Tuning a nanobody against a phytoplasma DUF2963 protein

The target is a DUF2963 domain-containing protein from Candidatus Phytoplasma solani: MQKAKEYQTTYYQPDGTTVDYITEFDPSTRKIVKATIFQQDGTTVDSISDFDPSTGEPVKTTTYQDDGTTVDFISDFDPSTGELVKTTFYQSDGTIFDIINF

The starting binder is a nanobody of 121 residues: QVQLQESGGGVVGPGGSLRLACAFSGRTDGILIVAWFRQTPGEERDFVAAILLSSDITSYGDFVEGRFTITRDNAKNTVNLQMNFLKPEDTADYYCAAMMLREFFVSEFYWGQGTQVTVSS

The site lies mostly on the target's strands. The binder's CDR3 loop reaches across target residues Y21, I37, F51, F73 and F77, among small polar side chains and near the acidic D46. CDR1 and CDR2 meet target L84, I100 and F102, while the framework covers target F89, F97 and D98. Residues are numbered sequentially along each chain, without an antibody numbering scheme. All structures and binding outcomes here are computed predictions, not measurements. Each variant is made from, and compared with, the best design so far, called the working design.

The first variant makes the CDR3 substitution F104E. The original ring rests against target Y21, T23, I32, A35 and F51, and its backbone hydrogen bonds to target S49. What follows for predicted binding is impairment. The glutamate only grazes I32 and F51, and neighboring binder F105 shifts toward the vacated surface. A charged side chain probably suits this largely nonpolar patch poorly.

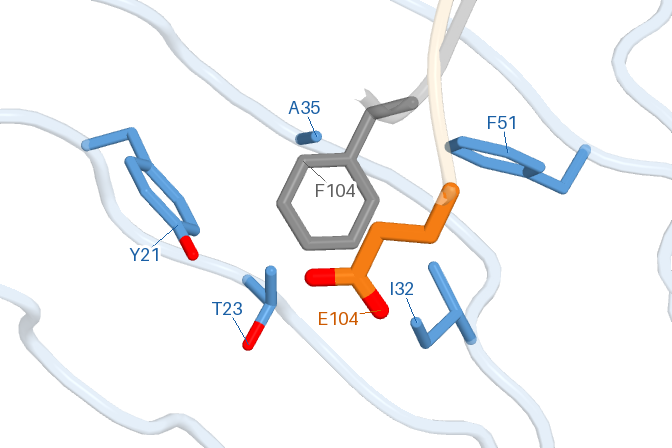
F104E, with the old side chain in gray, the new one in orange, and target Y21, T23, I32, A35 and F51 in blue. Throughout, dashed lines are the polar contacts of just the one model drawn; the text follows the consensus of the predictions, so the two can differ.

In CDR2, A50 touches target I100 and F102, and S59 hydrogen bonds to the backbone of target N101. With A50R and S59K, predicted binding comes out weaker than for the working design. Both new side chains form salt bridges with target D98, but the binder loses contacts with target L84 and F89. The charge pairs apparently fail to repay the lost nonpolar packing.

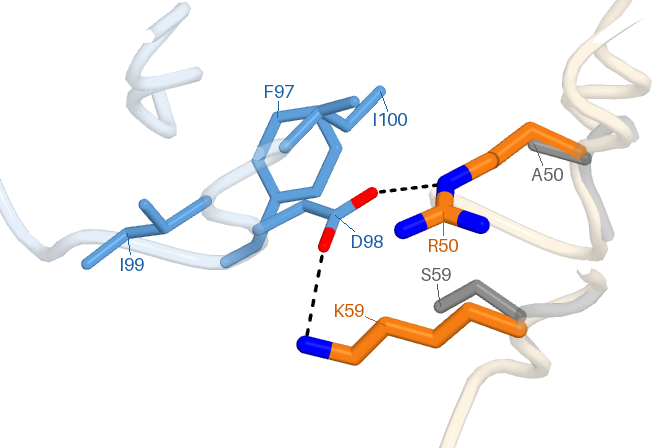
A50R and S59K near target F97, D98, I99 and I100, with the old binder laid onto the new pose.

The next variant pairs A50D, beside target I100 and F102, with F109I, which replaces a CDR3 ring lying against target F73 and F89. Binding after these substitutions is predicted to be weaker. The isoleucine keeps both partners, but the aspartate sits close to target D98. Repulsion between the acids is a plausible cause, although the smaller side chain at 109 may contribute.

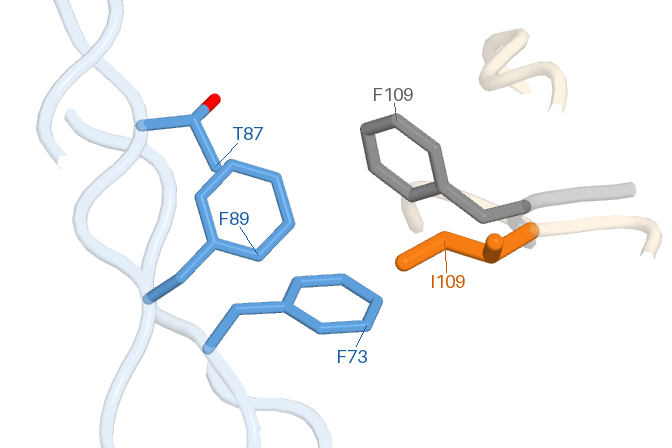
F109I beside target F73, T87 and F89.

L32M, I51T and S59N come together. Binder L32 contacts target L84, I51 skims target F102, and S59 bonds to the backbone of target N101. The prediction is a large regression from the working design. The variant has no reliable modeled placement on the target, so contacts cannot explain the loss.

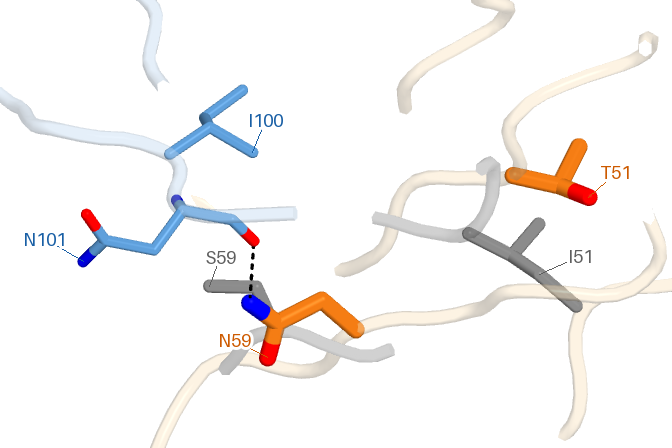
S59N and I51T, shown with target I100 and N101.

Another variant combines L52M, at a contact with target F102, F104L, in the patch around target Y21 and A35, and F109N, against target F73 and F89. This yields a binder expected to grip the target less firmly. The pose shifts, and although M52 adds target L84, L104 finds no stable partner, N109 loses F89, and binder F105 leaves target P58, T61 and F77. Removing both rings may loosen CDR3.

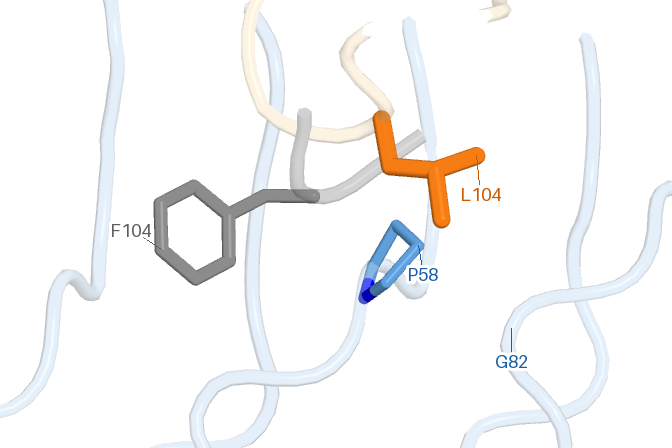
F104L with target P58 and G82, the old binder laid onto the new pose.

The binder is next changed by V106A alone, shortening a CDR3 side chain that touches target I37 and S47. The predicted effect is enhanced binding. Alanine still reaches I37. Elsewhere, binder E103 gains a hydrogen bond to target Y21 and binder L52 reaches target L84, while F104 gives up target F51. The smaller residue may let the loop settle more comfortably. V106A joins the working design.

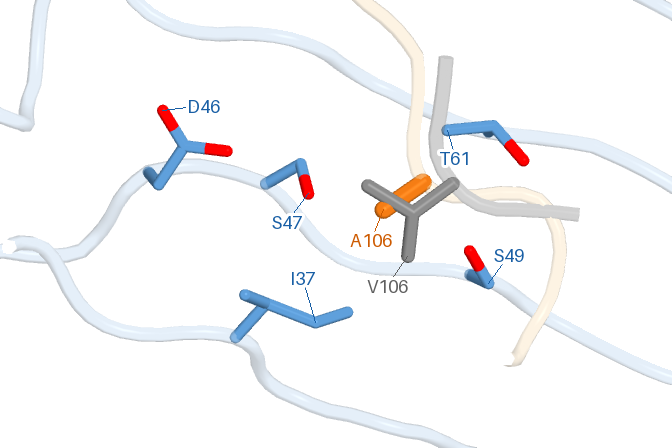
V106A among target I37, D46, S47, S49 and T61.

Binder L52 now touches target L84 and F102. F105 lies against target F51, P58 and F77, and S107 meets target F73 while its backbone bonds to target T63. With L52H, F105L and S107F, computed binding comes out far weaker. L105 keeps the old contacts, but H52 loses L84, and F107 spreads over target T61, F73, S75 and F77 without the T63 bond. The salt bridge from binder R102 to target D46 also goes. A bulky ring at 107 may displace the loop.

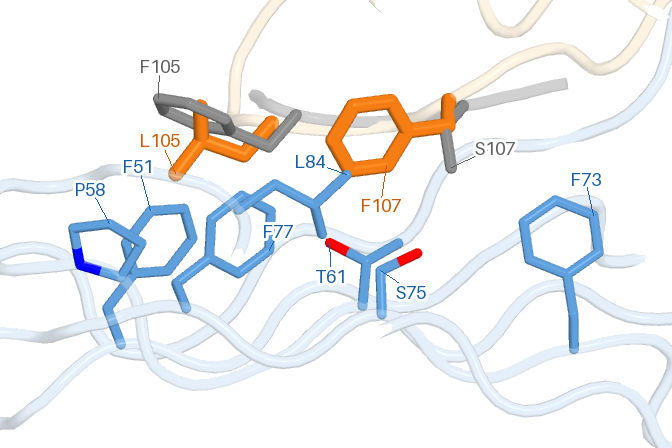
F105L and S107F with target F51, P58, T61, F73, S75 and F77.

R102T replaces the arginine paired with target D46, and F105L again replaces the ring against target F51, P58 and F77. Modeled binding after this pair is much weaker. T102 has no lasting contact, L105 loses F77, and binder E108 ends up near D46. Exchanging a favorable charge pair for a repulsive one could compound the reduced packing.

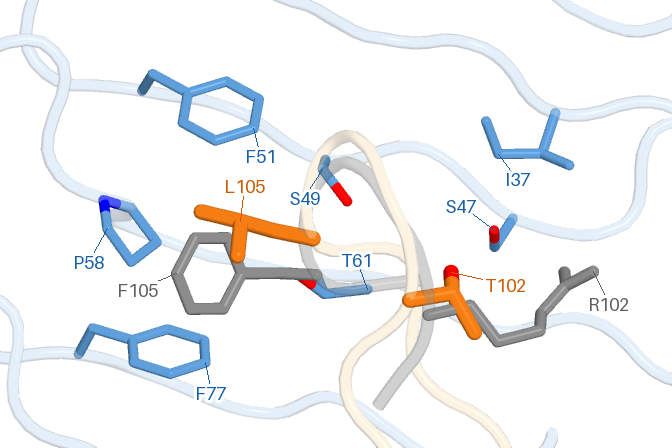
F105L and R102T with target I37, S47, F51, P58 and F77.

I57L alters a CDR2 contact with target F102, and F104P replaces the residue that covers target Y21, T23, I32 and A35 and bonds to S49. Against the target, this variant is predicted to fall far behind the working design. L57 keeps its partner, whereas P104 merely brushes target F51. Proline restricts the backbone and has no amide hydrogen to donate, making it the likelier cause.

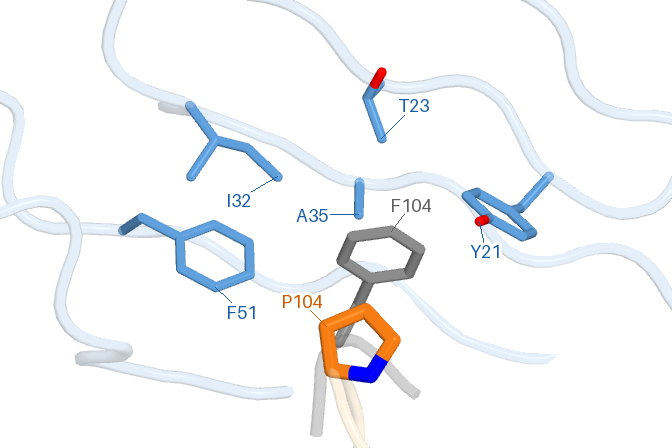
F104P beside target Y21, T23, I32, A35 and F51.

L32F enlarges the CDR1 residue touching target L84, while S107T adds a methyl group beside target T63 and F73. The pair yields a binder predicted to hold the target less firmly. F32 retains L84 and T107 retains F73, but the backbone bond to T63 disappears, as do contacts from binder L52 to L84 and binder F109 to target T87. The added bulk may disturb the fit, though neither substitution is isolated.

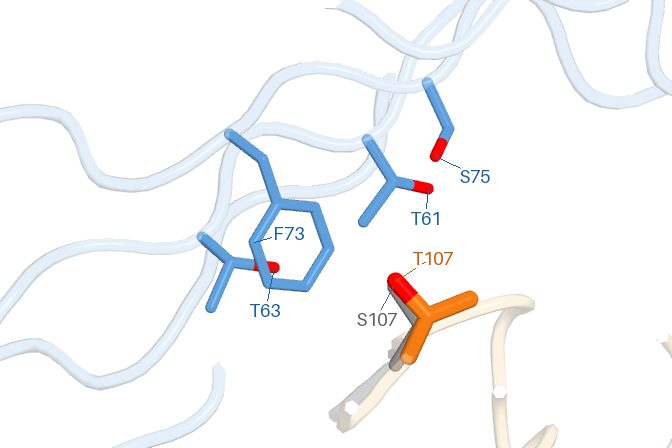
S107T near target T61, T63, F73 and S75.

The single substitution F109W enlarges a ring that lies against target F73, T87 and F89. What follows for computed binding is no net effect. Tryptophan keeps F73 and F89 and trades T87 for target I100, apparently an even exchange. The working design keeps F109.

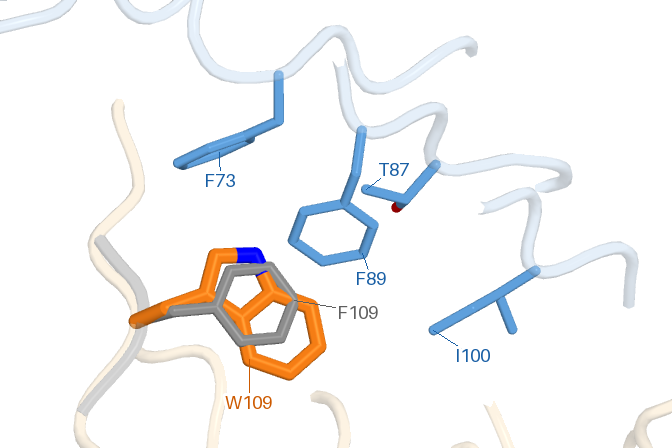
F109W with target F73, T87, F89 and I100.

Binder F104 covers the patch around target Y21 and A35, and A106 touches target I37. With F104L and A106G, predicted binding comes out far weaker than for the working design. L104 makes no consistent contact, G106 only skims the surface, and binder F105 moves from target P58 toward Y21 and T23. Glycine's flexibility, combined with the loss of the ring, may leave the loop poorly seated.

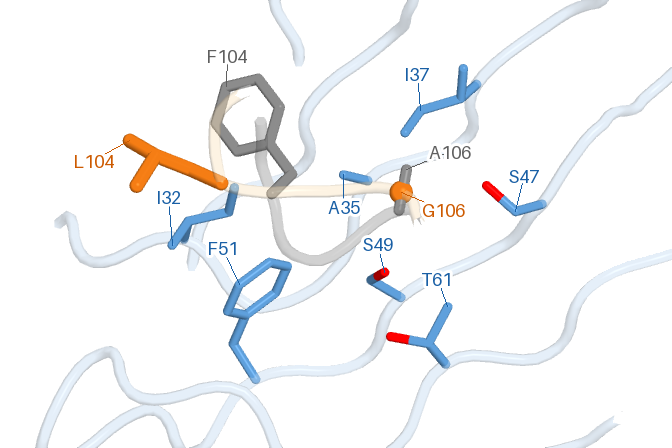
F104L and A106G with target I32, A35, I37, S47, S49 and F51.

I51M changes a residue at the fringe of target F102, and E103M replaces the glutamate bonded to target Y21. Binding after both is expected to be about the same. M51 stays peripheral, and M103 leans on Y21, so nonpolar contact may stand in for the hydrogen bond. Binder F104 gains target I37 as A106 loses it, and F105 loses its backbone bond to target T61. Neither substitution is kept.

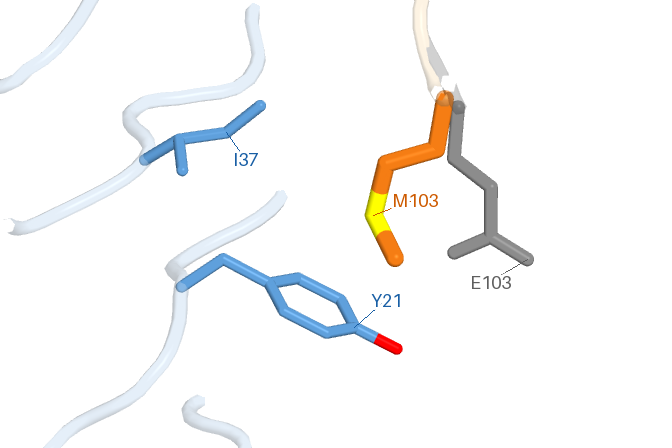
E103M beside target Y21 and I37.

M99L, F104L and S107T all fall in CDR3. M99 lightly brushes target F73, S75, L84 and T87, F104 occupies the patch around target Y21, and S107 meets target T63 and F73. The prediction is an improvement on the working design. L99 settles against F73, L104 holds target Y21, T23 and A35 along with the S49 bond, and T107 keeps the T63 bond while adding one to S75. These gains seem to outweigh losing the D46 salt bridge and the CDR1 contacts with L84.

All three substitutions are carried forward. F104L and S107T both appeared in variants that fared worse, so their value probably depends on their neighbors, and no single substitution can take the credit.

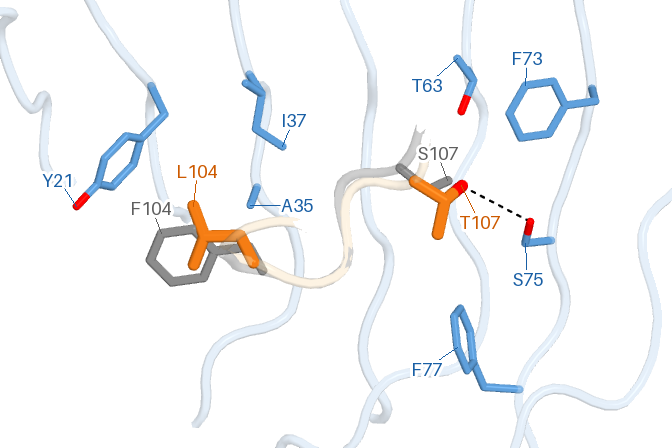
F104L and S107T with target Y21, A35, I37, T63, F73 and S75.

I33M changes a CDR1 contact with target F102, and F109W returns to the site at target F73, T87 and F89. The resulting binder is predicted to grip about as firmly as the working design. Both new side chains add target I100 and the D46 salt bridge returns, while framework F47 loses its packing against target D98. Extra contacts evidently need not bring a gain, and the working design stays unchanged.

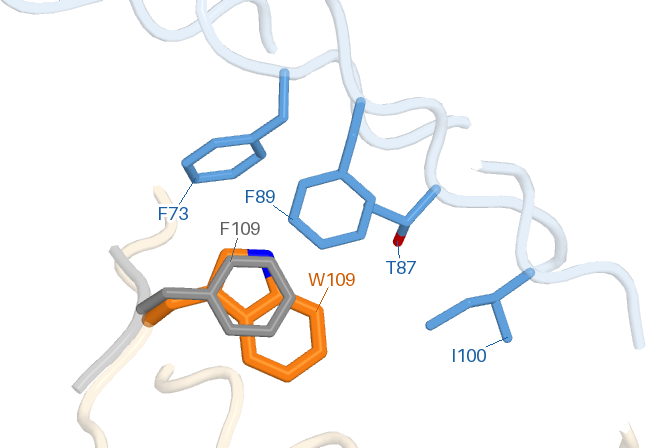
F109W among target F73, T87, F89 and I100.

The binder is changed by L99F, L101Y and F105D. L99 contacts target F73, L101 just reaches target F77, and F105 sits against target F51, P58 and F77. What follows for predicted binding is severe impairment. No dependable pose emerges, so the new contacts are unknown. Placing an acid on the nonpolar surface under F105 is a plausible cause, as is crowding by the new rings.

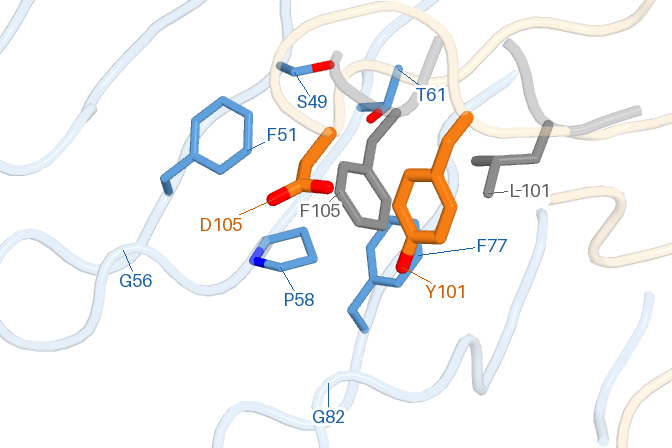
F105D and L101Y, shown with target S49, F51, P58, T61 and F77.

In the working design, E103 now has no stable target partner, and F109 still meets target F73, T87 and F89. With E103K and F109W, predicted binding comes out stronger. K103 forms a salt bridge with target D20 and lies along target Y21 and I37, while W109 trades T87 for target I100. The D46 salt bridge and the CDR1 contacts with target L84 return. Since F109W alone was neutral in an earlier background, the lysine is the likelier contributor, though it is not tested separately. Both substitutions are kept.

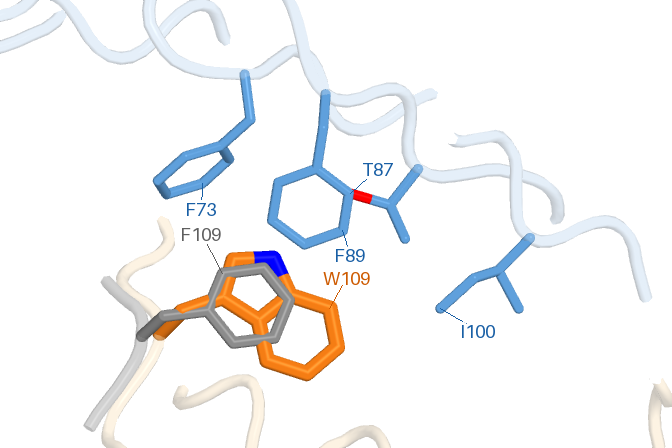
F109W next to target F73, T87, F89 and I100.

The best design overall carries M99L, E103K, F104L, V106A, S107T and F109W, all in CDR3. Its interface is modeled with confidence, and it is predicted to bind far better than the starting nanobody. Its sequence is: QVQLQESGGGVVGPGGSLRLACAFSGRTDGILIVAWFRQTPGEERDFVAAILLSSDITSYGDFVEGRFTITRDNAKNTVNLQMNFLKPEDTADYYCAALMLRKLFATEWYWGQGTQVTVSS

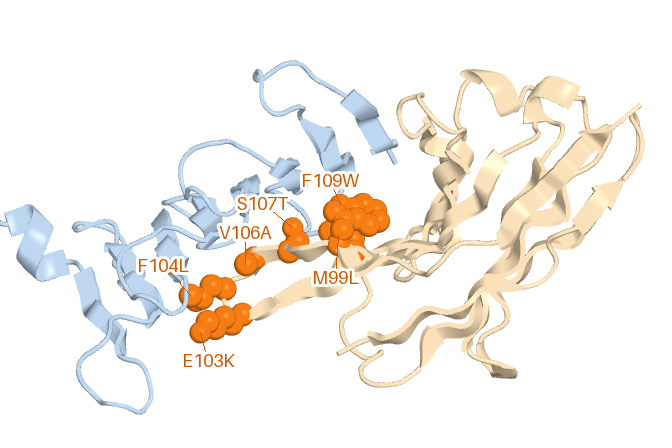
The final complex, with the target in pale blue, the binder in pale orange, and side chains that differ from the start as orange spheres.

The predictions favor a binder that covers this target's strands with nonpolar side chains and meets its acids D20 and D46 with positive ones, here K103 and R102. Binder position 104 suits a hydrophobic residue that reaches target Y21, T23 and A35 and preserves the backbone bond to S49. Phenylalanine does this, while leucine does so only in the variant that also brings L99 and T107. The favored loop also has phenylalanine at 105 against target F51 and P58, alanine at 106, a small hydroxyl side chain at 107 near target T63 and S75, and an aromatic ring at 109 over target F73 and F89.

Outside CDR3, the predictions favor keeping the nonpolar binder residues L32, I33, A50, L52 and I57 around target L84, I100 and F102, along with the hydrogen bond from S59. They argue against glutamate or proline at 104, charge at 50, leucine or aspartate at 105, glycine at 106 and a large ring at 107. Most of these warnings come from combined substitutions, so each is best judged by how the whole loop sits on the target.